# Minibinder design against large ribosomal subunit protein eL33

Target, eL33: MNGTIVNFRRGRHTQYPNQAIIHIDSSKSKEDAEKMLDKKVTWTTASKKEIIGKTTKAHGNSGAILARFETGLPGQCIGTKVKVE

Starting binder: SFLKRFLKRLVDRLVYEIFEELKGKKVSDKLINRIVKKYGDKIEKYADPQITHMFVISLDVYLEDYQQGEFESLEEMLDEFKYFFNDFLDNYLQ

Backbone model:
Amino acid sequence: MNGTIVNFRRGRHTQYPNQAIIHIDSSKSKEDAEKMLDKKVTWTTASKKEIIGKTTKAHGNSGAILARFETGLPGQCIGTKVKVE
Amino acid sequence: SFLKRFLKRLVDRLVYEIFEELKGKKVSDKLINRIVKKYGDKIEKYADPQITHMFVISLDVYLEDYQQGEFESLEEMLDEFKYFFNDFLDNYLQ
């Protein structure tokens, strides 16, 4: 499955650079997102390095999903693709 | 680019319209869905599918975060959404 990194998770006074909000192409509702939790997410850098994460929680009403990555993601990840499996 | 400047001006206008539509109202899930649909349809007329997708999903997320108390005001949320989206456009439409 393919998805897009939309933004980083934020709290009221904090940002979580290893947690990102993604949207999977086939996920169109919160109910769809709930079915896609606990899946492996892979973001690939321009240098072909892979950063691995996992989907954790439905976010929003349009099928967005929170994912937690092993390390922080660079800001340039916004708008880029991820693999979800 | 000319497209980038146009889209930034469009987004400024859409954010203003969203503010006027939501100010003084309690933001429910139903209202969020209506706003996201309405303004997503407006930007779709001028933007490619990826720009439209980023707009729609980001707006939905920011509105839900506002509803959950993650922002001090509607104005703050919309200013942060606009800043985020302009930065996306700068990077996407080199």
């Amino acid at each position: 499955m393919n998805g897009t990194i939309v933004n980083f998770r934020r709290g009221r006074h904090t940002q979580y650079p290893n947690q990102a909000i993604i949207h999977i192409d086939s996920s169109k509702s919160k109910e769809d997102a709930e079915k896609m939790l606990d899946k492996k997410v892979t973001w690939t850098t321009a240098s072909k390095k892979e950063i691995i994460g996992k989907t954790t929680k439905a976010h929003g009403n349009s099928g967005a999903i929170l994912a937690r990555f092993e390390t922080g993601l660079p800001g340039q990840c916004i708008g880029t693709k991820v693999k979800v499996e | 680019s000319f497209l980038k400047r146009f889209l930034k001006r469009l987004v400024d206008r859409l954010v203003y319209e969203i503010f006027e539509e939501l100010k003084g109202k309690k933001v429910s899930d139903k209202l969020i869905n209506r706003i996201v649909k309405k303004y997503g349809d407006k930007i779709e007329k001028y933007a490619d599918p990826q720009i439209t997708h980023m707009f729609v999903i980001s707006l939905d997320v920011y509105l839900e975060d506002y509803q959950q108390g993650e922002f001090e005001s509607l104005e703050e949320m919309l200013d942060e959404f606009k800043y985020f989206f302009n930065d996306f456009l700068d990077n996407y439409l080199q």

All structures and effects described here were predicted computationally, and none was confirmed by experiment.

(1) The Tyr62→Trp variant was predicted to bind about as well as the starting design, which remained the incumbent, the design on which each change was made. On binder helix 3, Tyr62 had hydrogen-bonded to target Asn7, whereas tryptophan lay against target Asn7 and Arg10. The contacts of binder Asp60 and Glu64 with the target loop at Asn61 and Ser62 also rearranged. The new packing may have offset the lost hydrogen bond.

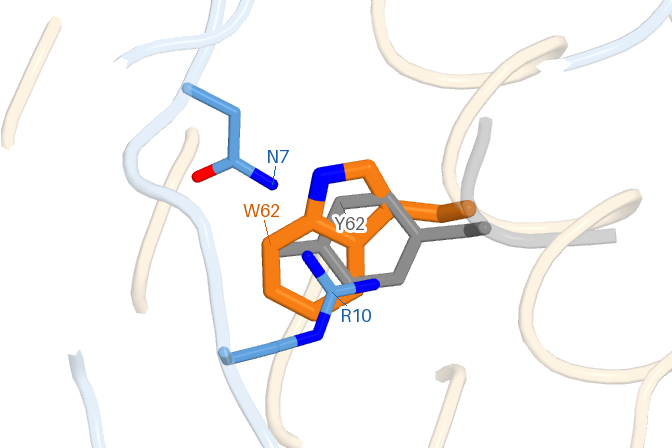
Binder Tyr62→Trp, with the old side chain in gray, the new one in orange, and target Asn7 and Arg10 in blue. Each close-up shows one of several predicted models, with close polar atoms joined by dashes; only those that persist from model to model count as bonds in the text.

(2) The Val61→Leu variant, modelled in complex with the target, seemed a weaker binder than the incumbent and was dropped. Binder Val61, on helix 3, had nestled against target Ile21 and His59. With leucine, the binder could not be placed reliably on the target, so its new contacts were unknown. The longer side chain may have overfilled the space.

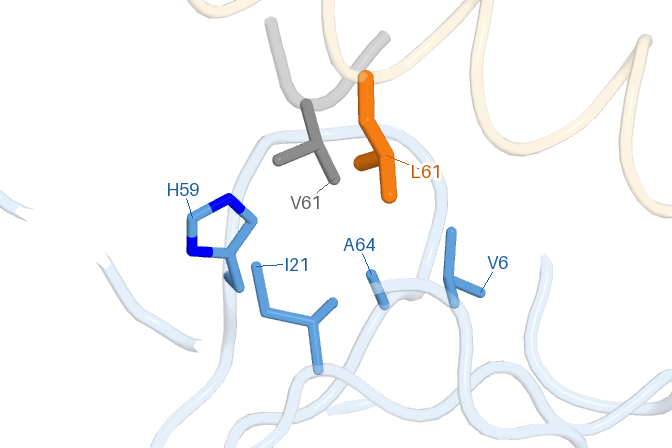
Binder Val61→Leu, shown with target Val6, Ile21, His59 and Ala64.

(3) Carrying Phe84→Asn, the binder was impaired in predicted binding relative to the incumbent, and phenylalanine stayed. From binder helix 4, its ring had rested on target Asn7 and Ile78. The variant gave no dependable model of the complex. A small polar amide probably could not replace the broad nonpolar surface that had covered the target's isoleucine.

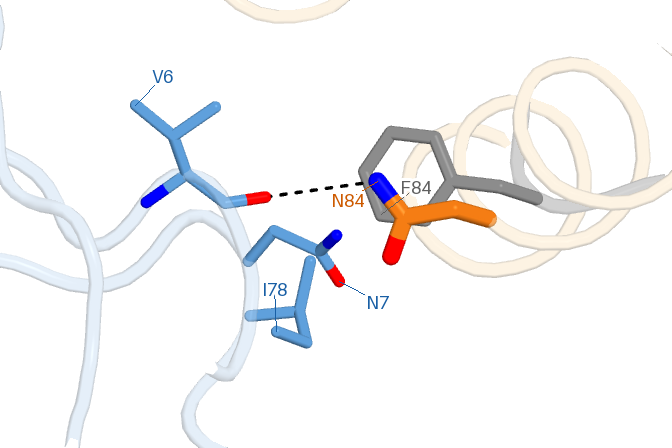
Binder Phe84→Asn, shown with target Val6, Asn7 and Ile78.

(4) With Asp60→Asn, predicted binding weakened, and the change was discarded. Binder Asp60, on helix 3, had lain along target Gly60, Asn61 and Ser62, hydrogen-bonding to the backbone of the last two. How the variant docked was uncertain. Asparagine is about the same size but neutral, which suggested that the charged carboxylate, a good acceptor for backbone NH groups, mattered at this loop.

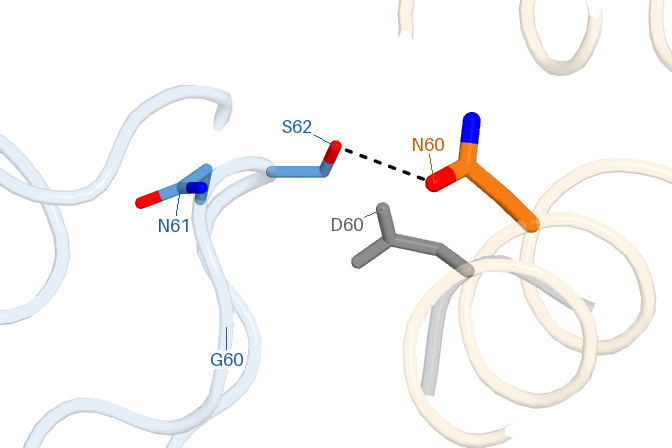
Binder Asp60→Asn beside target Gly60, Asn61 and Ser62.

(5) For Gly69→Arg, the computed verdict on binding was neutral, and the incumbent stood. Gly69, in a binder loop, had only grazed target Arg12, and the new arginine found no lasting partner on the target. Its length and charge were presumably accommodated in solvent.

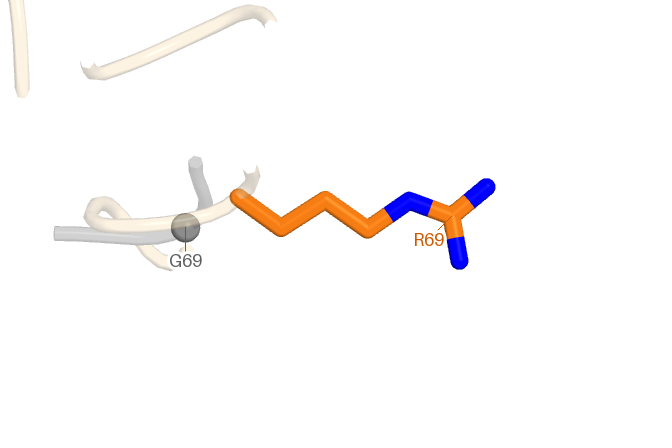
Binder Gly69→Arg, with no target residue near enough to be drawn.

(6) The Asp60→Gln change had an unfavorable predicted effect on binding and was not kept. The hold of binder Asp60 on the backbone of target Asn61 and Ser62 gave way to a complex too uncertain to interpret. Glutamine is longer than asparagine, but both removed the negative charge and both fared worse, making the missing carboxylate the simplest shared explanation.

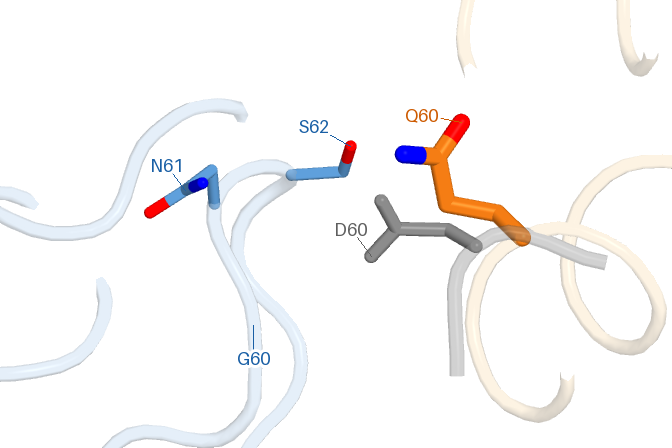
Binder Asp60→Gln beside target Gly60, Asn61 and Ser62.

(7) The Ile57→Tyr variant was expected to bind less tightly than the incumbent and was set aside. Ile57, on binder helix 3, had sat against Val6 and His23 on the target's strands. No trustworthy arrangement emerged for the variant. A long, rigid ring with a polar tip may have matched this surface less well than the compact, branched isoleucine.

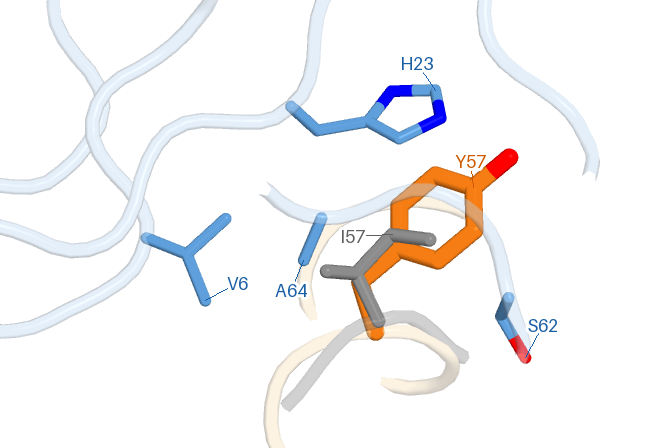
Binder Ile57→Tyr among target Val6, His23, Ser62 and Ala64.

(8) Modelled with the target, the Val61→Ile variant appeared to be a weaker binder, so valine was retained. The model left the binder's position unresolved, and with it the fate of the packing against target Ile21 and His59. Isoleucine keeps valine's branching and adds just one carbon. Together with the leucine result, this pointed to a site with little spare room.

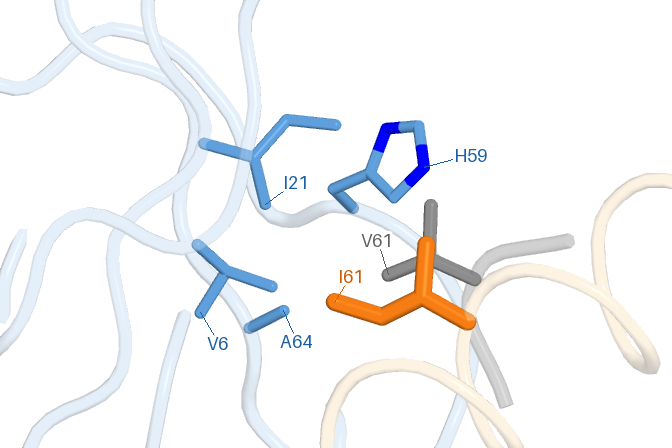
Binder Val61→Ile among target Val6, Ile21, His59 and Ala64.

(9) Carrying Gln50→Leu, the binder was essentially unchanged in predicted binding, and the incumbent stayed. Gln50, on binder helix 3, had hydrogen-bonded to the backbone of target Gly79. Leucine only brushed target Thr4 and Gly79, while binder His53 picked up packing against Thr4. Either the hydrogen bond was worth little or the new contact made up for it.

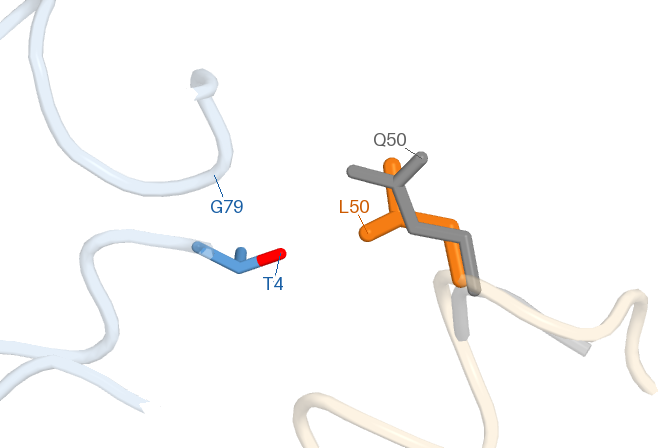
Binder Gln50→Leu, shown with target Thr4 and Gly79.

(10) With His53→Ala, modelled binding fell below that of the incumbent, and the change was dropped. Binder His53, on helix 3, had both leaned on target His23 and hydrogen-bonded to it. The variant had no well-defined placement. Alanine was probably too short to reach the target, although this change alone could not separate the value of the packing from that of the hydrogen bond.

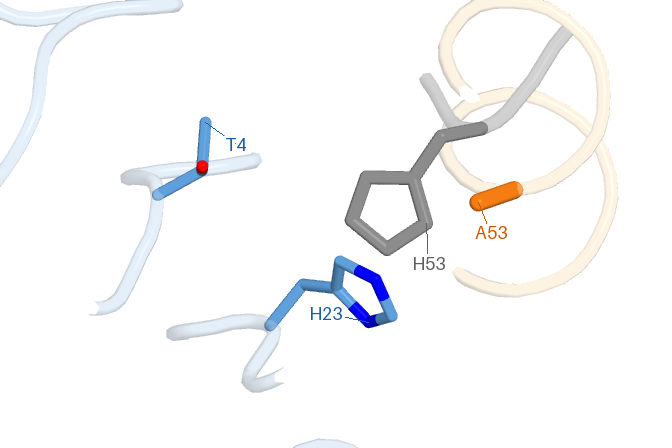
Binder His53→Ala, shown with target Thr4 and His23.

(11) For Ile57→Val, the predicted verdict on binding was unfavorable, and isoleucine was kept. The change trimmed one carbon from the binder side chain that had met target Val6 and His23, and the docking became unreliable. Since both the smaller valine and the larger tyrosine lost ground, this position seemed to depend on a close match in shape.

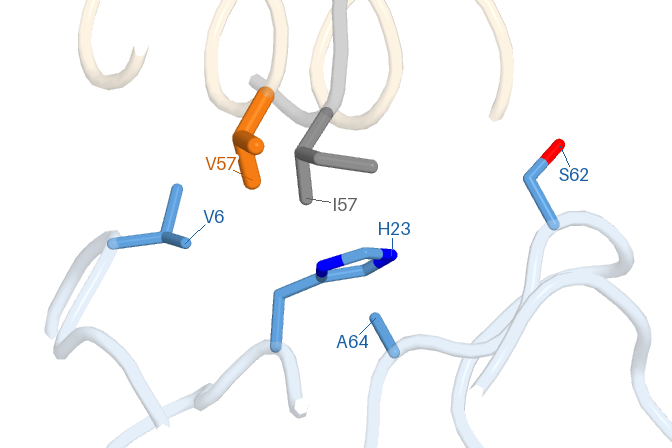
Binder Ile57→Val among target Val6, His23, Ser62 and Ala64.

(12) The computed effect of Glu80→Met was unfavorable for binding, and the incumbent stood. Glu80, on binder helix 4, had formed a salt bridge with target Arg10. The variant's contacts could not be established. Methionine has a similar reach but no charge, so loss of the ion pair was the likely cause.

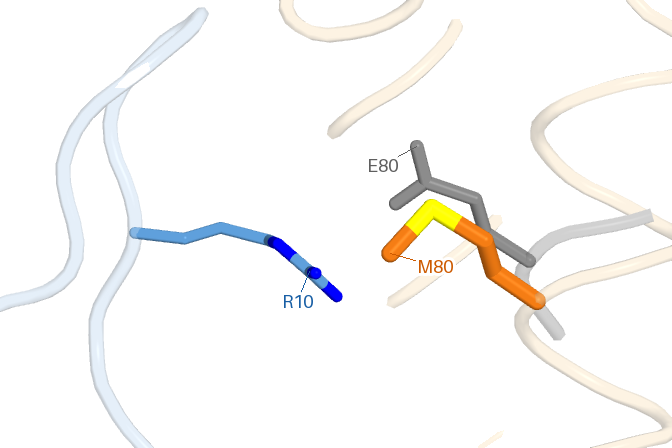
Binder Glu80→Met beside target Arg10.

(13) The Phe71→Trp variant was predicted to bind about as tightly as the incumbent and was not adopted. Phe71, in a binder loop, had made only glancing contact with target Arg10 and Arg12, and tryptophan merely skimmed Arg12. Neither ring appeared to contribute much at this edge of the interface.

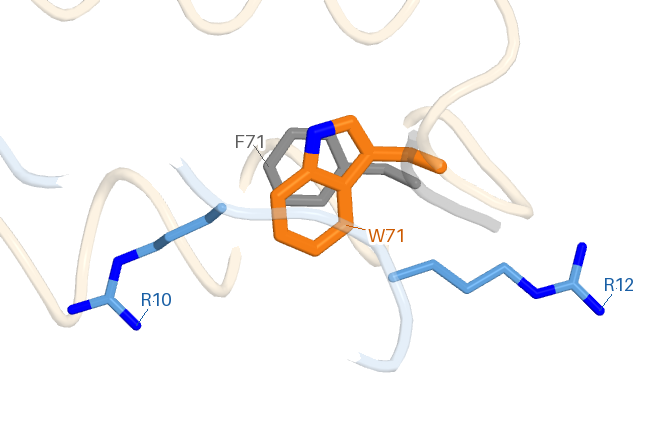
Binder Phe71→Trp, shown with target Arg10 and Arg12.

(14) The Leu3→Arg variant, modelled on the target, seemed no different as a binder, and the incumbent remained. Position 3, on binder helix 1, had no persistent contact with the target as either leucine or arginine. That probably explained why so large a shift in chemistry had so little effect.

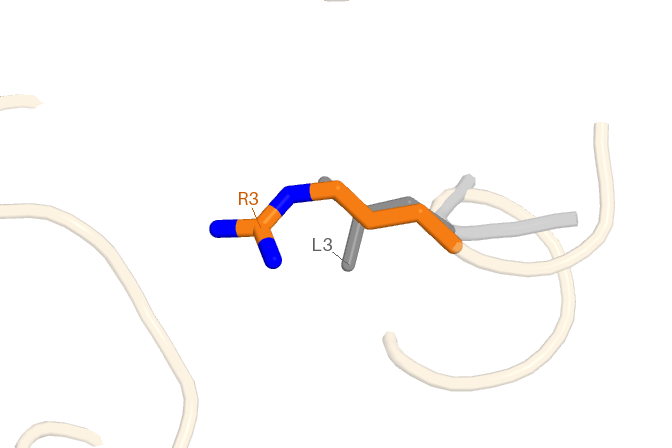
Binder Leu3→Arg, with no target residue close enough to show.

(15) Carrying Ser58→Tyr, the binder was predicted to bind less well than the incumbent, and serine stayed. Ser58, on binder helix 3, had been in only faint contact with target Val6, yet the variant could not be docked with any certainty. Lost contacts did not explain this. A bulky ring next to binder Ile57 may have kept the helix from settling onto the target.

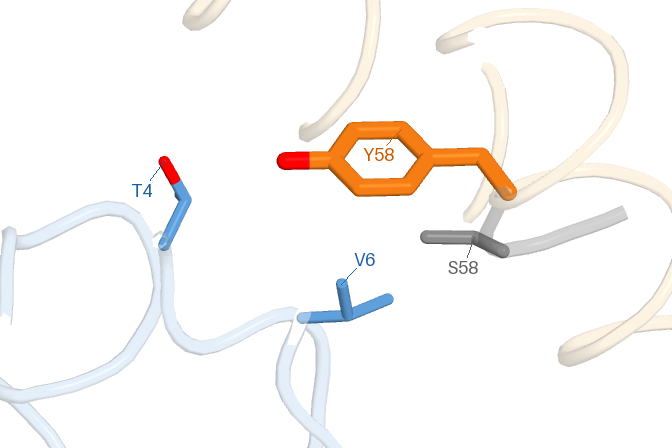
Binder Ser58→Tyr, shown with target Thr4 and Val6.

(16) With Glu64→Tyr, predicted binding improved greatly, and this variant became the incumbent. Glu64, on binder helix 3, had formed a salt bridge with target Lys30 and had rested on target Gly60, hydrogen-bonding to its backbone. Tyrosine gave up both polar links and lay against target His59 and Gly60. Elsewhere, binder Asp29 gained packing against target Asn61, and binder Asp60 gained a hydrogen bond to target Ser62. Glycine leaves the backbone open to a flat ring, and covering this loop was plausibly worth more than an ion pair competing with water.

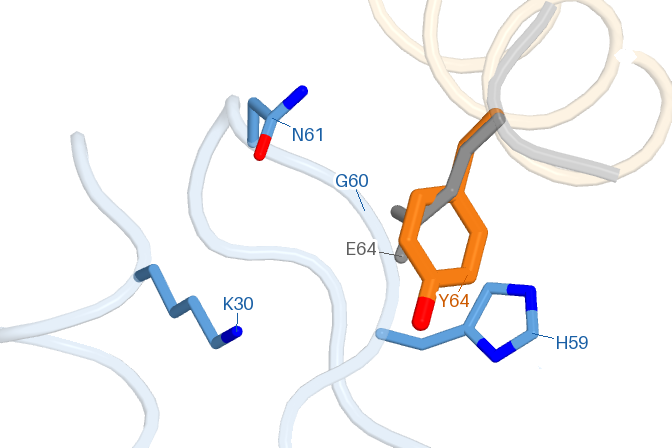
Binder Glu64→Tyr among target Lys30, His59, Gly60 and Asn61.

(17) For Met54→Asp, the computed verdict against the new incumbent was strongly unfavorable, and the change was discarded. Met54, on binder helix 3, had covered target Val6 and Gly79, and no credible bound arrangement was found with aspartate. The change probably both removed nonpolar packing and brought a charge to a surface where shedding water would be costly.

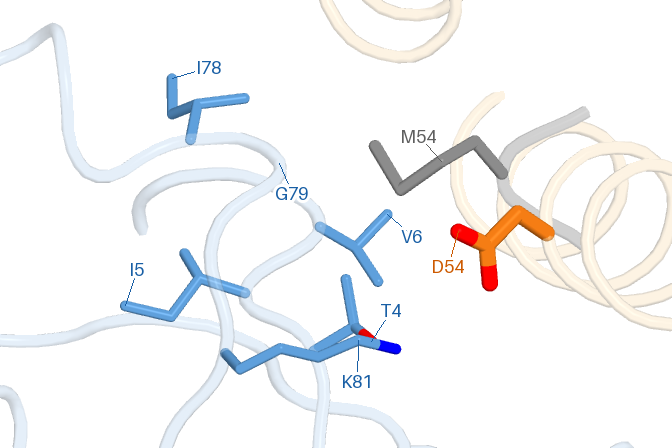
Binder Met54→Asp among target Thr4, Ile5, Val6, Ile78, Gly79 and Lys81.

(18) The His53→Leu change had a favorable predicted effect on binding and was carried forward alongside Tyr64. Leucine lost the histidine's hydrogen bond to target His23 but still packed against that residue, and it also reached target Thr4. Binder Ile57 gained contact with target Ser62, while binder Asp29 lost its packing against target Asn61. Read with the alanine result, this suggested that position 53 needed enough bulk to meet the target's strands and could do without the hydrogen bond.

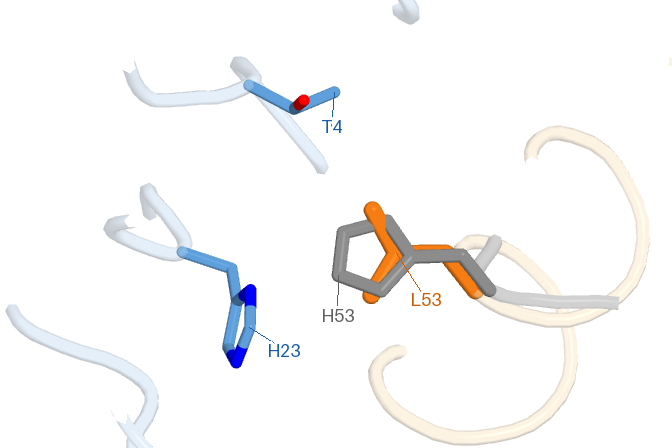
Binder His53→Leu, shown with target Thr4 and His23.

The best design overall combined Glu64→Tyr and His53→Leu. It was predicted to bind far better than the starting design, and its interface was modelled with confidence.

Final binder: SFLKRFLKRLVDRLVYEIFEELKGKKVSDKLINRIVKKYGDKIEKYADPQITLMFVISLDVYLYDYQQGEFESLEEMLDEFKYFFNDFLDNYLQ

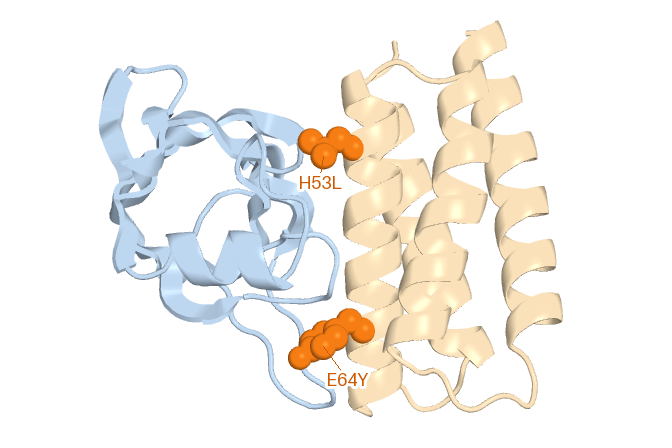
The whole final complex, with the target in pale blue, the binder in pale orange, and binder Leu53 and Tyr64 as orange spheres.

For this target, the predictions favored a closely fitted, largely nonpolar face on binder helix 3. Leu53 met target Thr4 and His23, Met54 covered target Val6 and Gly79, Ile57 lay on target Val6, His23 and Ser62, and Val61 fitted against target Ile21 and His59. The largest gain came from an aromatic ring at binder position 64, over target His59 and Gly60. From helix 4, binder Phe84 added a second ring against target Asn7 and Ile78.

Around that face, the predictions favored two acidic binder residues: Asp60 at the backbone of target Asn61 and Ser62, and Glu80 opposite target Arg10. The final model also had polar links from binder Asp29 to target Asn61, binder Asp65 to target His59, and binder Glu70 and Glu72 to target Arg12, but no variant tested them. Binder positions 3, 50, 62, 69 and 71 each tolerated the one replacement tried, without benefit.

The binder changes to avoid, according to the predictions, were neutralizing Asp60 or Glu80, putting short polar or charged side chains at 54 or 84, and cutting 53 back to alanine. Added bulk at 58 or 61 was also disfavored, and at 57 isoleucine was preferred to both the smaller and the larger side chain tried.